The starting design is a nanobody directed at a DUF4406 domain-containing protein from Campylobacter, shown here as what may be a single domain. All structures and binding outcomes come from computational prediction, and none has been measured. Residues are numbered sequentially along each chain, not by an antibody scheme.

Target sequence: MRIYIATPYEAILRNGYTTLRVKSEATLGISRARALFSSSCELFSPVLEWGSRHKDMPRVEVMKLCFKALDSCDLLFIPTLLHTTDSKGIYDEWVRAKANGKMILFESAKVASLFESKLVCDEL

Starting nanobody: EVQLVESGGGLVQAGESLRLSCAASGSISSMSSWGWYRQPPGKQREGVAAIFPKGFTWYAESVKGRFAISKANAKNTVYLQMNSLRPEDTAVYYCKVYDNSNSYWGQGTQVTVSS

This is the structural model for those sequences.
């Protein structure tokens, strides 16, 4: 099983943190996934894999790469991390995964409820 | 080698219930994840429900509130309780296990829901 680990990037930077904090949160996200899933599961972090290599790319093109990787994974895992709830990138990944019928697991049911409430508001 | 055997499929009327079982014949780790998938007639196989270590579960939106996945660790068996069945739930249902570096599929069991 290949698992896409959604962690914040732009939301952390916009709130006054550095790329060091972005990487540490992504590393924490991997640790939480290791505690939940079999060691046979392949964990993929777009932040750890591509974060510095795509620094200069337009956000639209970065998201296209993320969506391509997400589509190739079996499950979207959303750990509860710093600024997870206000990350546009994670929200967009979640919307895409829902539309494609992909397995989605939130670490927190409360965070899942917040994402669902945002979806209802956007559809109005 | 691990073999998965599904059972409990059949023909039922809309609104009725079925319980599917999937038993493993080999050693399965406690860190394994188990899933139910289905293939409707003429459609691609789709995920239905999954159970992960520490009891986390996932359900497809189309089955939320109607289906329940559970695991009997002592029996190496996973169950799918299917309530309020609809004609669109008609499919071949497959069990899958992700264990260590391997994944295993069952042979499938037919569920047919008549209106």
């Amino acid at each position: 099983m290949r698992i896409y680990i959604a962690t914040p990037y732009e939301a952390i930077l916009r709130n006054g943190y550095t790329t060091l904090r972005v990487k540490s949160e992504a590393t924490l996200g991997i640790s939480r996934a290791r505690a939940l899933f079999s060691s046979s599961c392949e964990l993929f972090s777009p932040v750890l894999e591509w974060g510095s290599r795509h620094k200069d790319m337009p956000r639209v093109e970065v998201m296209k790469l993320c969506f391509k990787a997400l589509d190739s994974c079996d499950l979207l895992f959303i750990p509860t991390l710093l600024h997870t709830t206000d990350s546009k990138g994670i929200y967009d990944e979640w919307v895409r995964a829902k539309a494609n019928g992909k397995m989605i697991l939130f670490e927190s049911a409360k965070v899942a409820s917040l994402f669902e409430s945002k979806l209802v508001c956007d559809e109005l | 080698e691990v073999q998965l055997v599904e059972s409990g499929g059949g023909l039922v009327q809309a609104g009725e219930s079925l319980r599917l079982s999937c038993a493993a014949s080999g050693s399965i780790s406690s860190m394994s994840s188990w899933g139910w998938y289905r293939q409707p007639p003429g459609k691609q196989r789709e995920g239905v429900a999954a159970i992960f270590p520490k009891g986390f579960t996932w359900y497809a939106e189309s089955v939320k509130g109607r289906f329940a996945i559970s695991k009997a660790n002592a029996k190496n068996t996973v169950y799918l309780q299917m309530n309020s069945l609809r004609p669109e739930d008609t499919a071949v249902y497959y069990c899958k296990v992700y264990d260590n570096s391997n994944s295993y599929w069952g042979q499938g069991t037919q569920v047919t829901v008549s209106s």

The nanobody sits mainly on its CDR2. Its F52 packs against target F37, L75 and L105, its P53 and K54 against target L36, and its F56 against target L36 and L105. Binder W58 lies along target strand residues M103 and I104, with binder A50 and framework Y37 also meeting M103. In CDR3, Y98 rests on target M1, while N100 hydrogen-bonds through backbone atoms with target S38 and S40. Framework E61 forms a salt bridge with target K98 but lies near the like charge of target E116.

Each design below is made from the incumbent, the best design so far, and compared with it.

## Design 1: F56L

The CDR2 substitution F56L is predicted to strengthen binding. Leucine keeps the packing that phenylalanine made on target L36 and L105, and elsewhere binder K64 gains a salt bridge with target E116. A smaller, flexible hydrophobic side chain may fit these two leucines more easily than a rigid ring, although the unchanged partners do not establish this. F56L is carried forward.

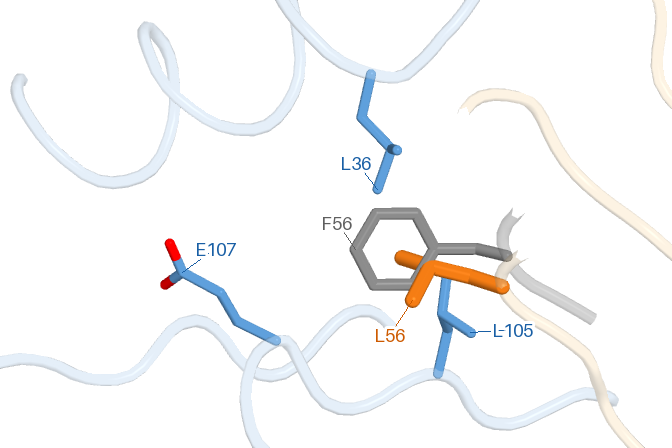
F56L beside target L36, L105 and E107, with the old side chain in gray, the new one in orange and target residues in blue. Dashes in these pictures mark polar contacts in a single prediction; the discussion ignores those that don't recur across predictions.

## Design 2: S33T and L56V

With S33T in CDR1 and L56V in CDR2, the modelled interaction gets much weaker, and no reliable pose emerges. In the incumbent, S33 only grazes target M1, while L56 packs on target L36 and L105. Both replacements branch close to the backbone, and valine may be too short to reach the leucines, but either substitution could be responsible.

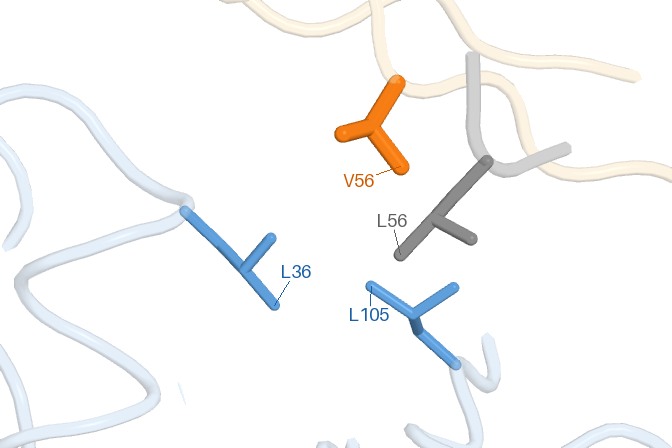
L56V with target L36 and L105.

## Design 3: N100L

N100L, in CDR3, is predicted to weaken binding sharply. Binder N100 has only marginal contact with target S38 and S40 in the incumbent, yet the variant cannot be placed with confidence. Leucine cannot hydrogen-bond through its side chain and may suit this polar loop poorly, though so light a contact hardly explains the size of the loss.

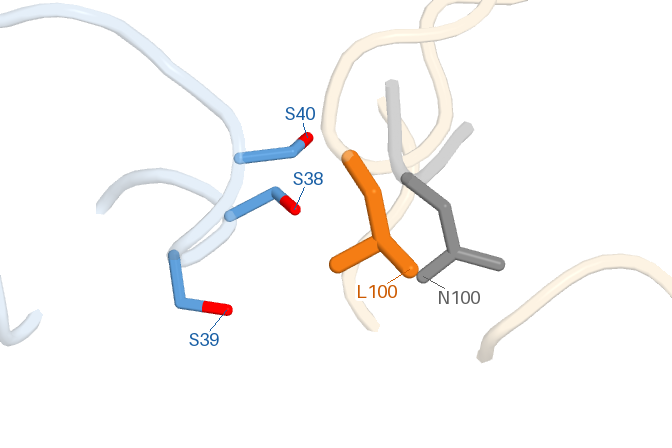
N100L laid onto the earlier pose, near target S38, S39 and S40.

## Design 4: N100F

Placing phenylalanine at the same position, N100F, also weakens the modelled interaction, though by less. The asparagine's light touch on target S38 and S40 again gives way to an uncertain pose. The serines offer little hydrophobic surface, which may leave an aromatic ring with nothing useful to pack against.

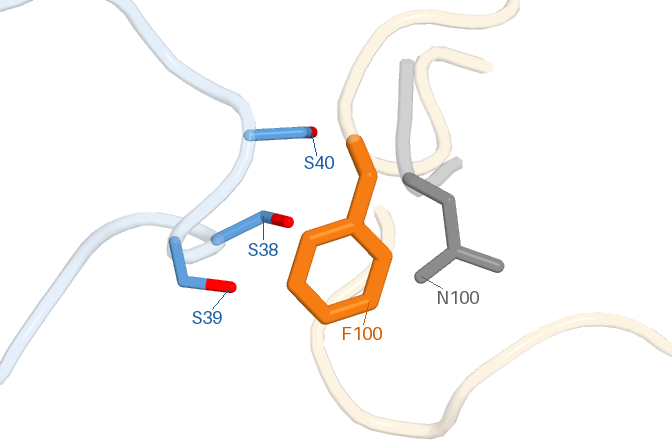
N100F laid onto the earlier pose, near target S38, S39 and S40.

## Design 5: F52W and N100R

Together, F52W and N100R are predicted to weaken binding greatly. The model finds no dependable arrangement to replace the packing of binder F52 on target F37, L75 and L105. Tryptophan may crowd that hydrophobic patch, while arginine brings length and charge to the spot beside target S38 and S40. Their effects cannot be separated.

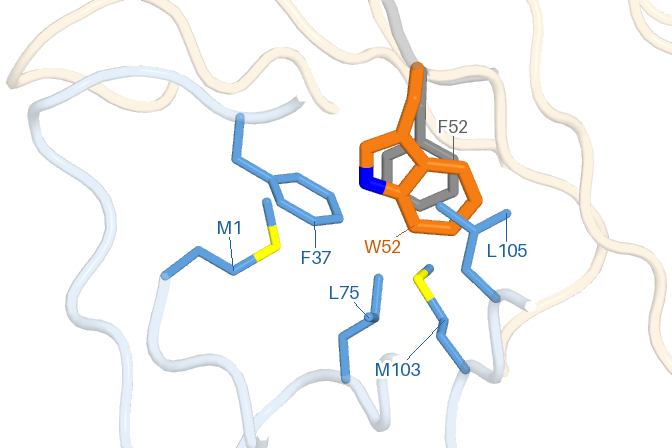
F52W laid onto the earlier pose, among target M1, F37, L75, M103 and L105.

## Design 6: Y98W

With Y98W in CDR3, the modelled interaction gets much stronger. Tyrosine packed only on target M1, whereas tryptophan packs on M1, D74 and M103 and hydrogen-bonds to D74. The indole appears well matched to this mixed site, offering a broad face to the methionines and an NH donor to the aspartate.

The pose also shifts. Binder Q44 gains a hydrogen bond to the backbone of target A99 and packs on target N100, and binder E46 meets target G101. In exchange, binder M31 leaves target L36 and F37, and binder F52 leaves target L75. The incumbent now carries F56L and Y98W.

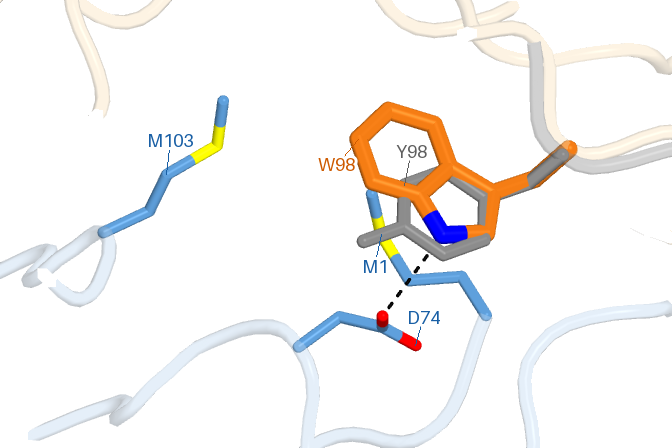
Y98W with target M1, D74 and M103, the old binder laid onto the new pose.

## Design 7: K54F

The CDR2 substitution K54F brings a large predicted weakening of binding. Lysine skims target R34 through S38, where a helix runs into a loop, and the phenylalanine variant has no trustworthy pose. This edge may favor a slender, flexible side chain with a charged tip over a rigid ring.

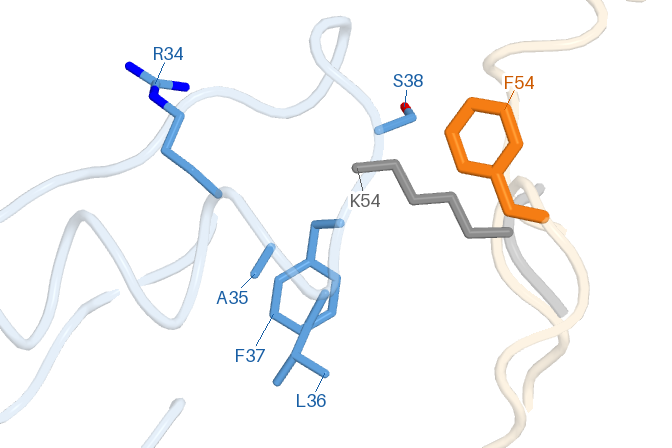
K54F laid onto the earlier pose, beside target R34, A35, L36, F37 and S38.

## Design 8: K54R

K54R retains the positive charge but is predicted to weaken binding. Arginine brushes only target L36, and the pose moves. Binder F52 gains packing on target L75 and L105, as does binder L56 on L105. However, binder Y37 loses target M103, and binder Q44 loses target A99 and N100. Charge alone is apparently insufficient at position 54, and the bulkier tip of arginine may fit less well.

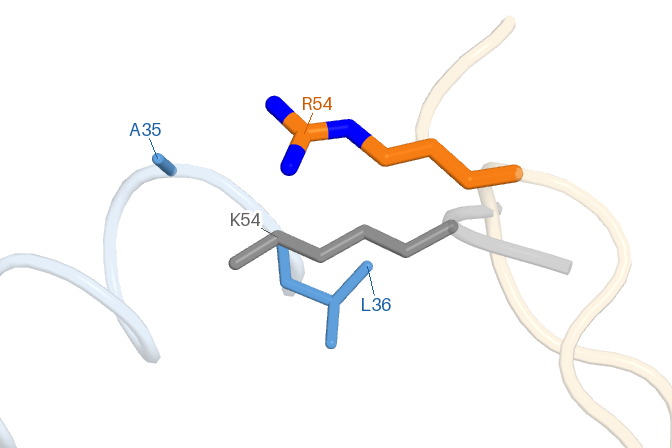
K54R with target A35 and L36, the old binder laid onto the new pose.

## Design 9: W58P

The modelled interaction gets far weaker with W58P in CDR2. Tryptophan covers target M103, I104 and L105 and hydrogen-bonds to the backbone of I104, while proline packs only on target L75. In the shifted pose, binder Y37 trades target M103 for a hydrogen bond to D74, binder F52 reaches target L75, and binder K54 bonds to the backbone of target A35. Binder Q44 loses target A99 and N100. The new contacts seem a poor return for the lost strand contact, and proline, with no hydrogen-bond donor, may also distort the binder's backbone.

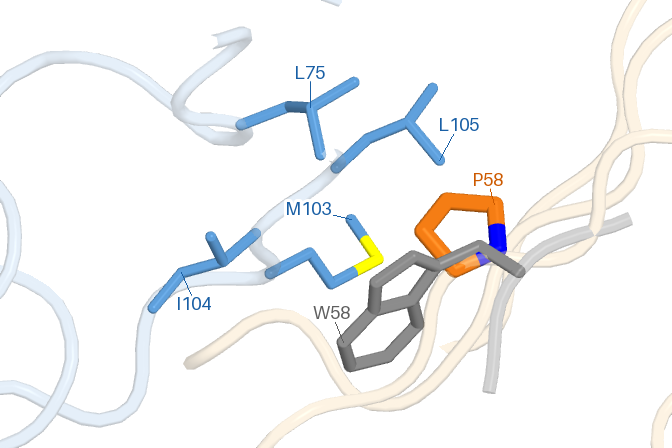
W58P with target L75, M103, I104 and L105.

## Design 10: S33D and N100Q

The pair S33D and N100Q is predicted to weaken binding. Where serine grazed target M1, aspartate packs on it and hydrogen-bonds to target S38. Binder N100 has no consistent target contact in the incumbent, and glutamine just reaches target S40. These added contacts do not explain the loss, which cannot be assigned to either substitution alone.

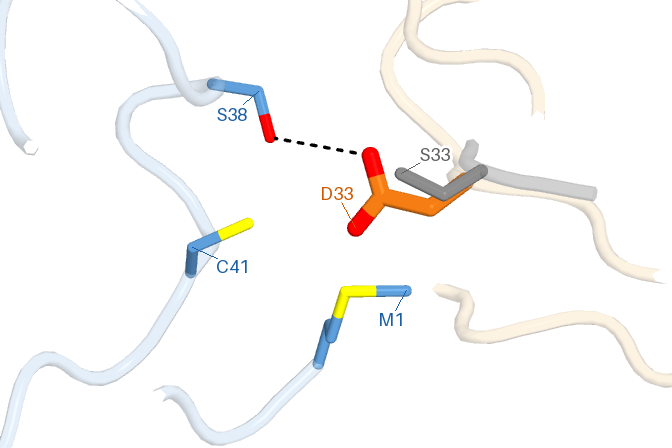
S33D with target M1, S38 and C41.

## Design 11: N100Y

With N100Y, the modelled interaction gets much weaker and the pose becomes uncertain. Since the asparagine has no stable partner on the target, lost contacts do not account for this. A large ring may crowd the nearby target loop or alter the shape of CDR3, and the tyrosine hydroxyl offers no evident rescue.

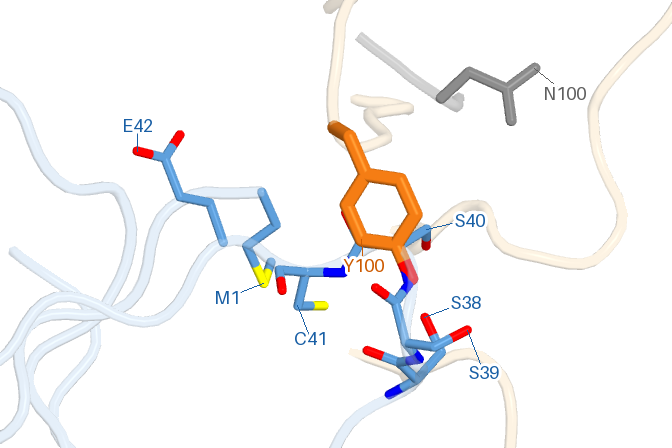
N100Y laid onto the earlier pose, near target M1 and S38 through E42.

## Design 12: P53L and L56G

Combining P53L and L56G in CDR2 is predicted to weaken binding severely. In the incumbent, P53 packs on target S38 and L56 on target F37, but the variant has no credible pose. Glycine removes a hydrophobic side chain, while leucine adds bulk and releases proline's constraint on the loop. Either could disturb the fit.

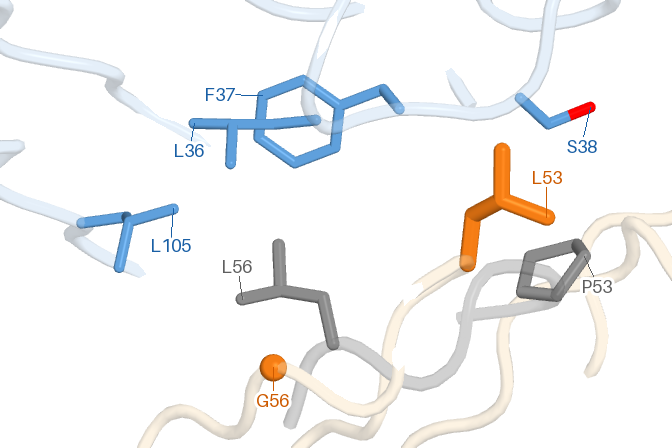
P53L and L56G with target L36, F37, S38 and L105.

## Design 13: N100L

N100L, now on the background containing Y98W, again makes the modelled interaction much weaker. The asparagine makes no lasting target contact, and the leucine variant cannot be confidently placed. The same result on both backgrounds suggests that binder N100 matters indirectly, perhaps by supporting the conformation of CDR3.

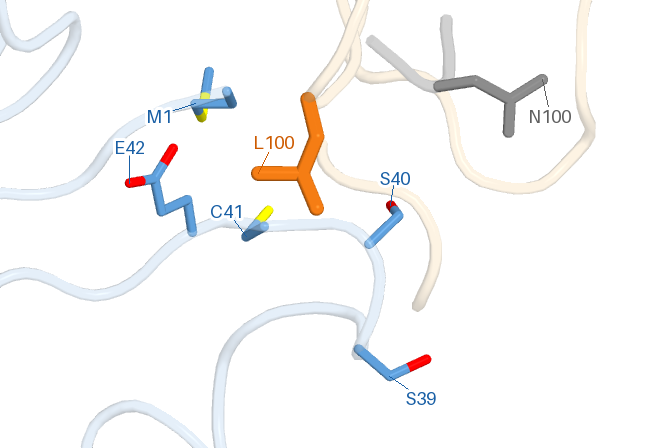
N100L laid onto the earlier pose, near target M1 and S39 through E42.

## Design 14: A50I and F52H

A50I with F52H is predicted to weaken binding substantially, leaving the pose unresolved. Binder A50 had packed on target M103, and binder F52 on target M1 and F37. Isoleucine may overfill the space occupied by alanine, and histidine brings polarity to a hydrophobic patch, but neither is tested alone.

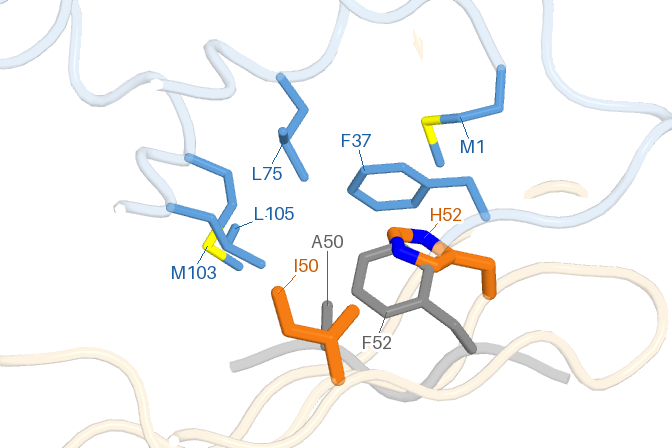
A50I and F52H with target M1, F37, L75, M103 and L105.

## Design 15: S33D and P53G

With S33D and P53G, the modelled interaction gets stronger. Aspartate packs on target M1, which serine only grazed, while glycine gives up proline's contact with target S38. Binder K54 now packs on that serine, and binder F52 regains target L75. Binder Y37 and A50 lose target M103, and binder E46 loses target G101.

Glycine may let CDR2 settle differently, but neither substitution can take sole credit. S33D also appeared in the weaker design 10, so its companion substitution matters. Both S33D and P53G join the incumbent.

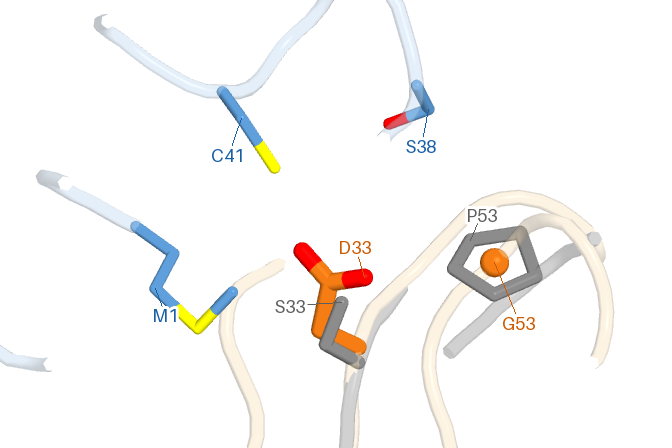
S33D and P53G with target M1, S38 and C41.

## Design 16: D33N

The CDR1 substitution D33N is predicted to weaken binding greatly. Aspartate packs on target M1, whereas the asparagine variant yields no reliable pose. The side chains are nearly equal in size, so the negative charge or its hydrogen-bonding pattern probably matters on this background. Packing alone does not explain the difference.

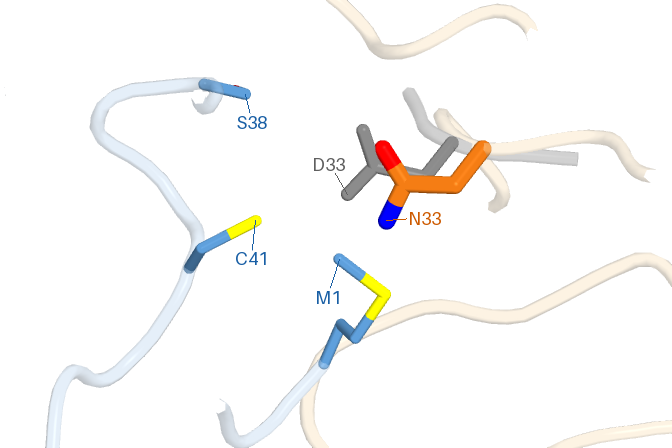
D33N with target M1, S38 and C41.

## Design 17: F52G and W58F

F52G together with W58F makes the modelled interaction far weaker, and the binder's position is left in doubt. Glycine removes the ring that packed on target M1, F37 and L75. Phenylalanine offers less surface than tryptophan to target M103, I104 and L105, and lacks an indole NH to donate to the I104 backbone. Both losses are plausible causes.

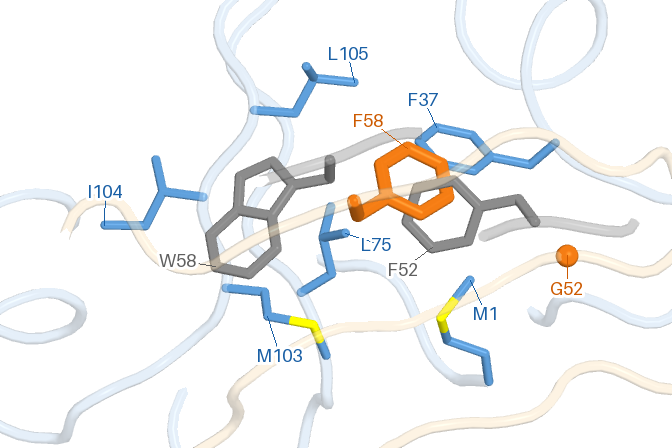
F52G and W58F with target M1, F37, L75, M103, I104 and L105.

## The final design

The best design overall is design 15, which carries S33D, P53G, F56L and Y98W. It is predicted to bind much more strongly than the starting nanobody, and its interface is modelled with confidence.

Final nanobody: EVQLVESGGGLVQAGESLRLSCAASGSISSMSDWGWYRQPPGKQREGVAAIFGKGLTWYAESVKGRFAISKANAKNTVYLQMNSLRPEDTAVYYCKVWDNSNSYWGQGTQVTVSS

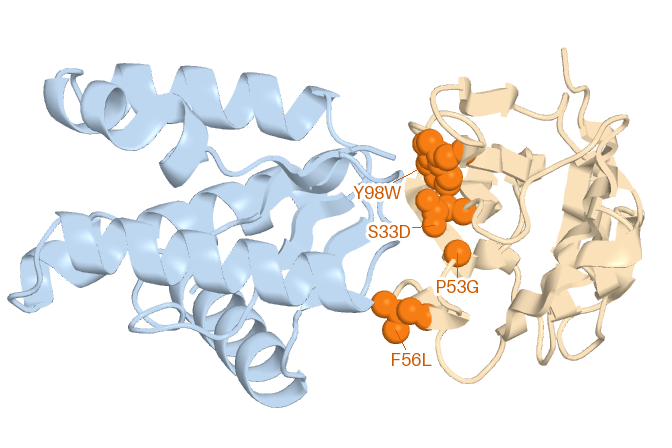
The final complex, with the target in pale blue, the binder in pale orange and side chains that differ from the start as orange spheres.

## What the target favors

The predictions favor large aromatic residues on the target's hydrophobic surface, paired with hydrogen bonds at its margins. Binder W98, the clearest single gain, covers target M1 and M103 and bonds to target D74, which also forms a salt bridge with binder K96. Binder W58 covers target M103 to L105 and bonds to the I104 backbone. Binder F52 packs on target M1, F37 and L75, although its replacements were tested only in pairs. Beside target L36, leucine is preferred to phenylalanine at binder position 56.

Around this core, the models favor aspartate at binder position 33, next to target M1, when combined with glycine at 53. Lysine is preferred at 54, where it bonds to the backbone of target R34 and packs on F37 and S38. The framework extends the interface through backbone-directed hydrogen bonds from binder Q44 to target A99 and from binder G47 to target G101.

The predictions argue against proline at binder position 58, phenylalanine or arginine at 54, and exchanging D33 for asparagine. They also disfavor leucine or aromatic rings at binder position 100, where every design lacking the asparagine fares worse despite how little it touches the target.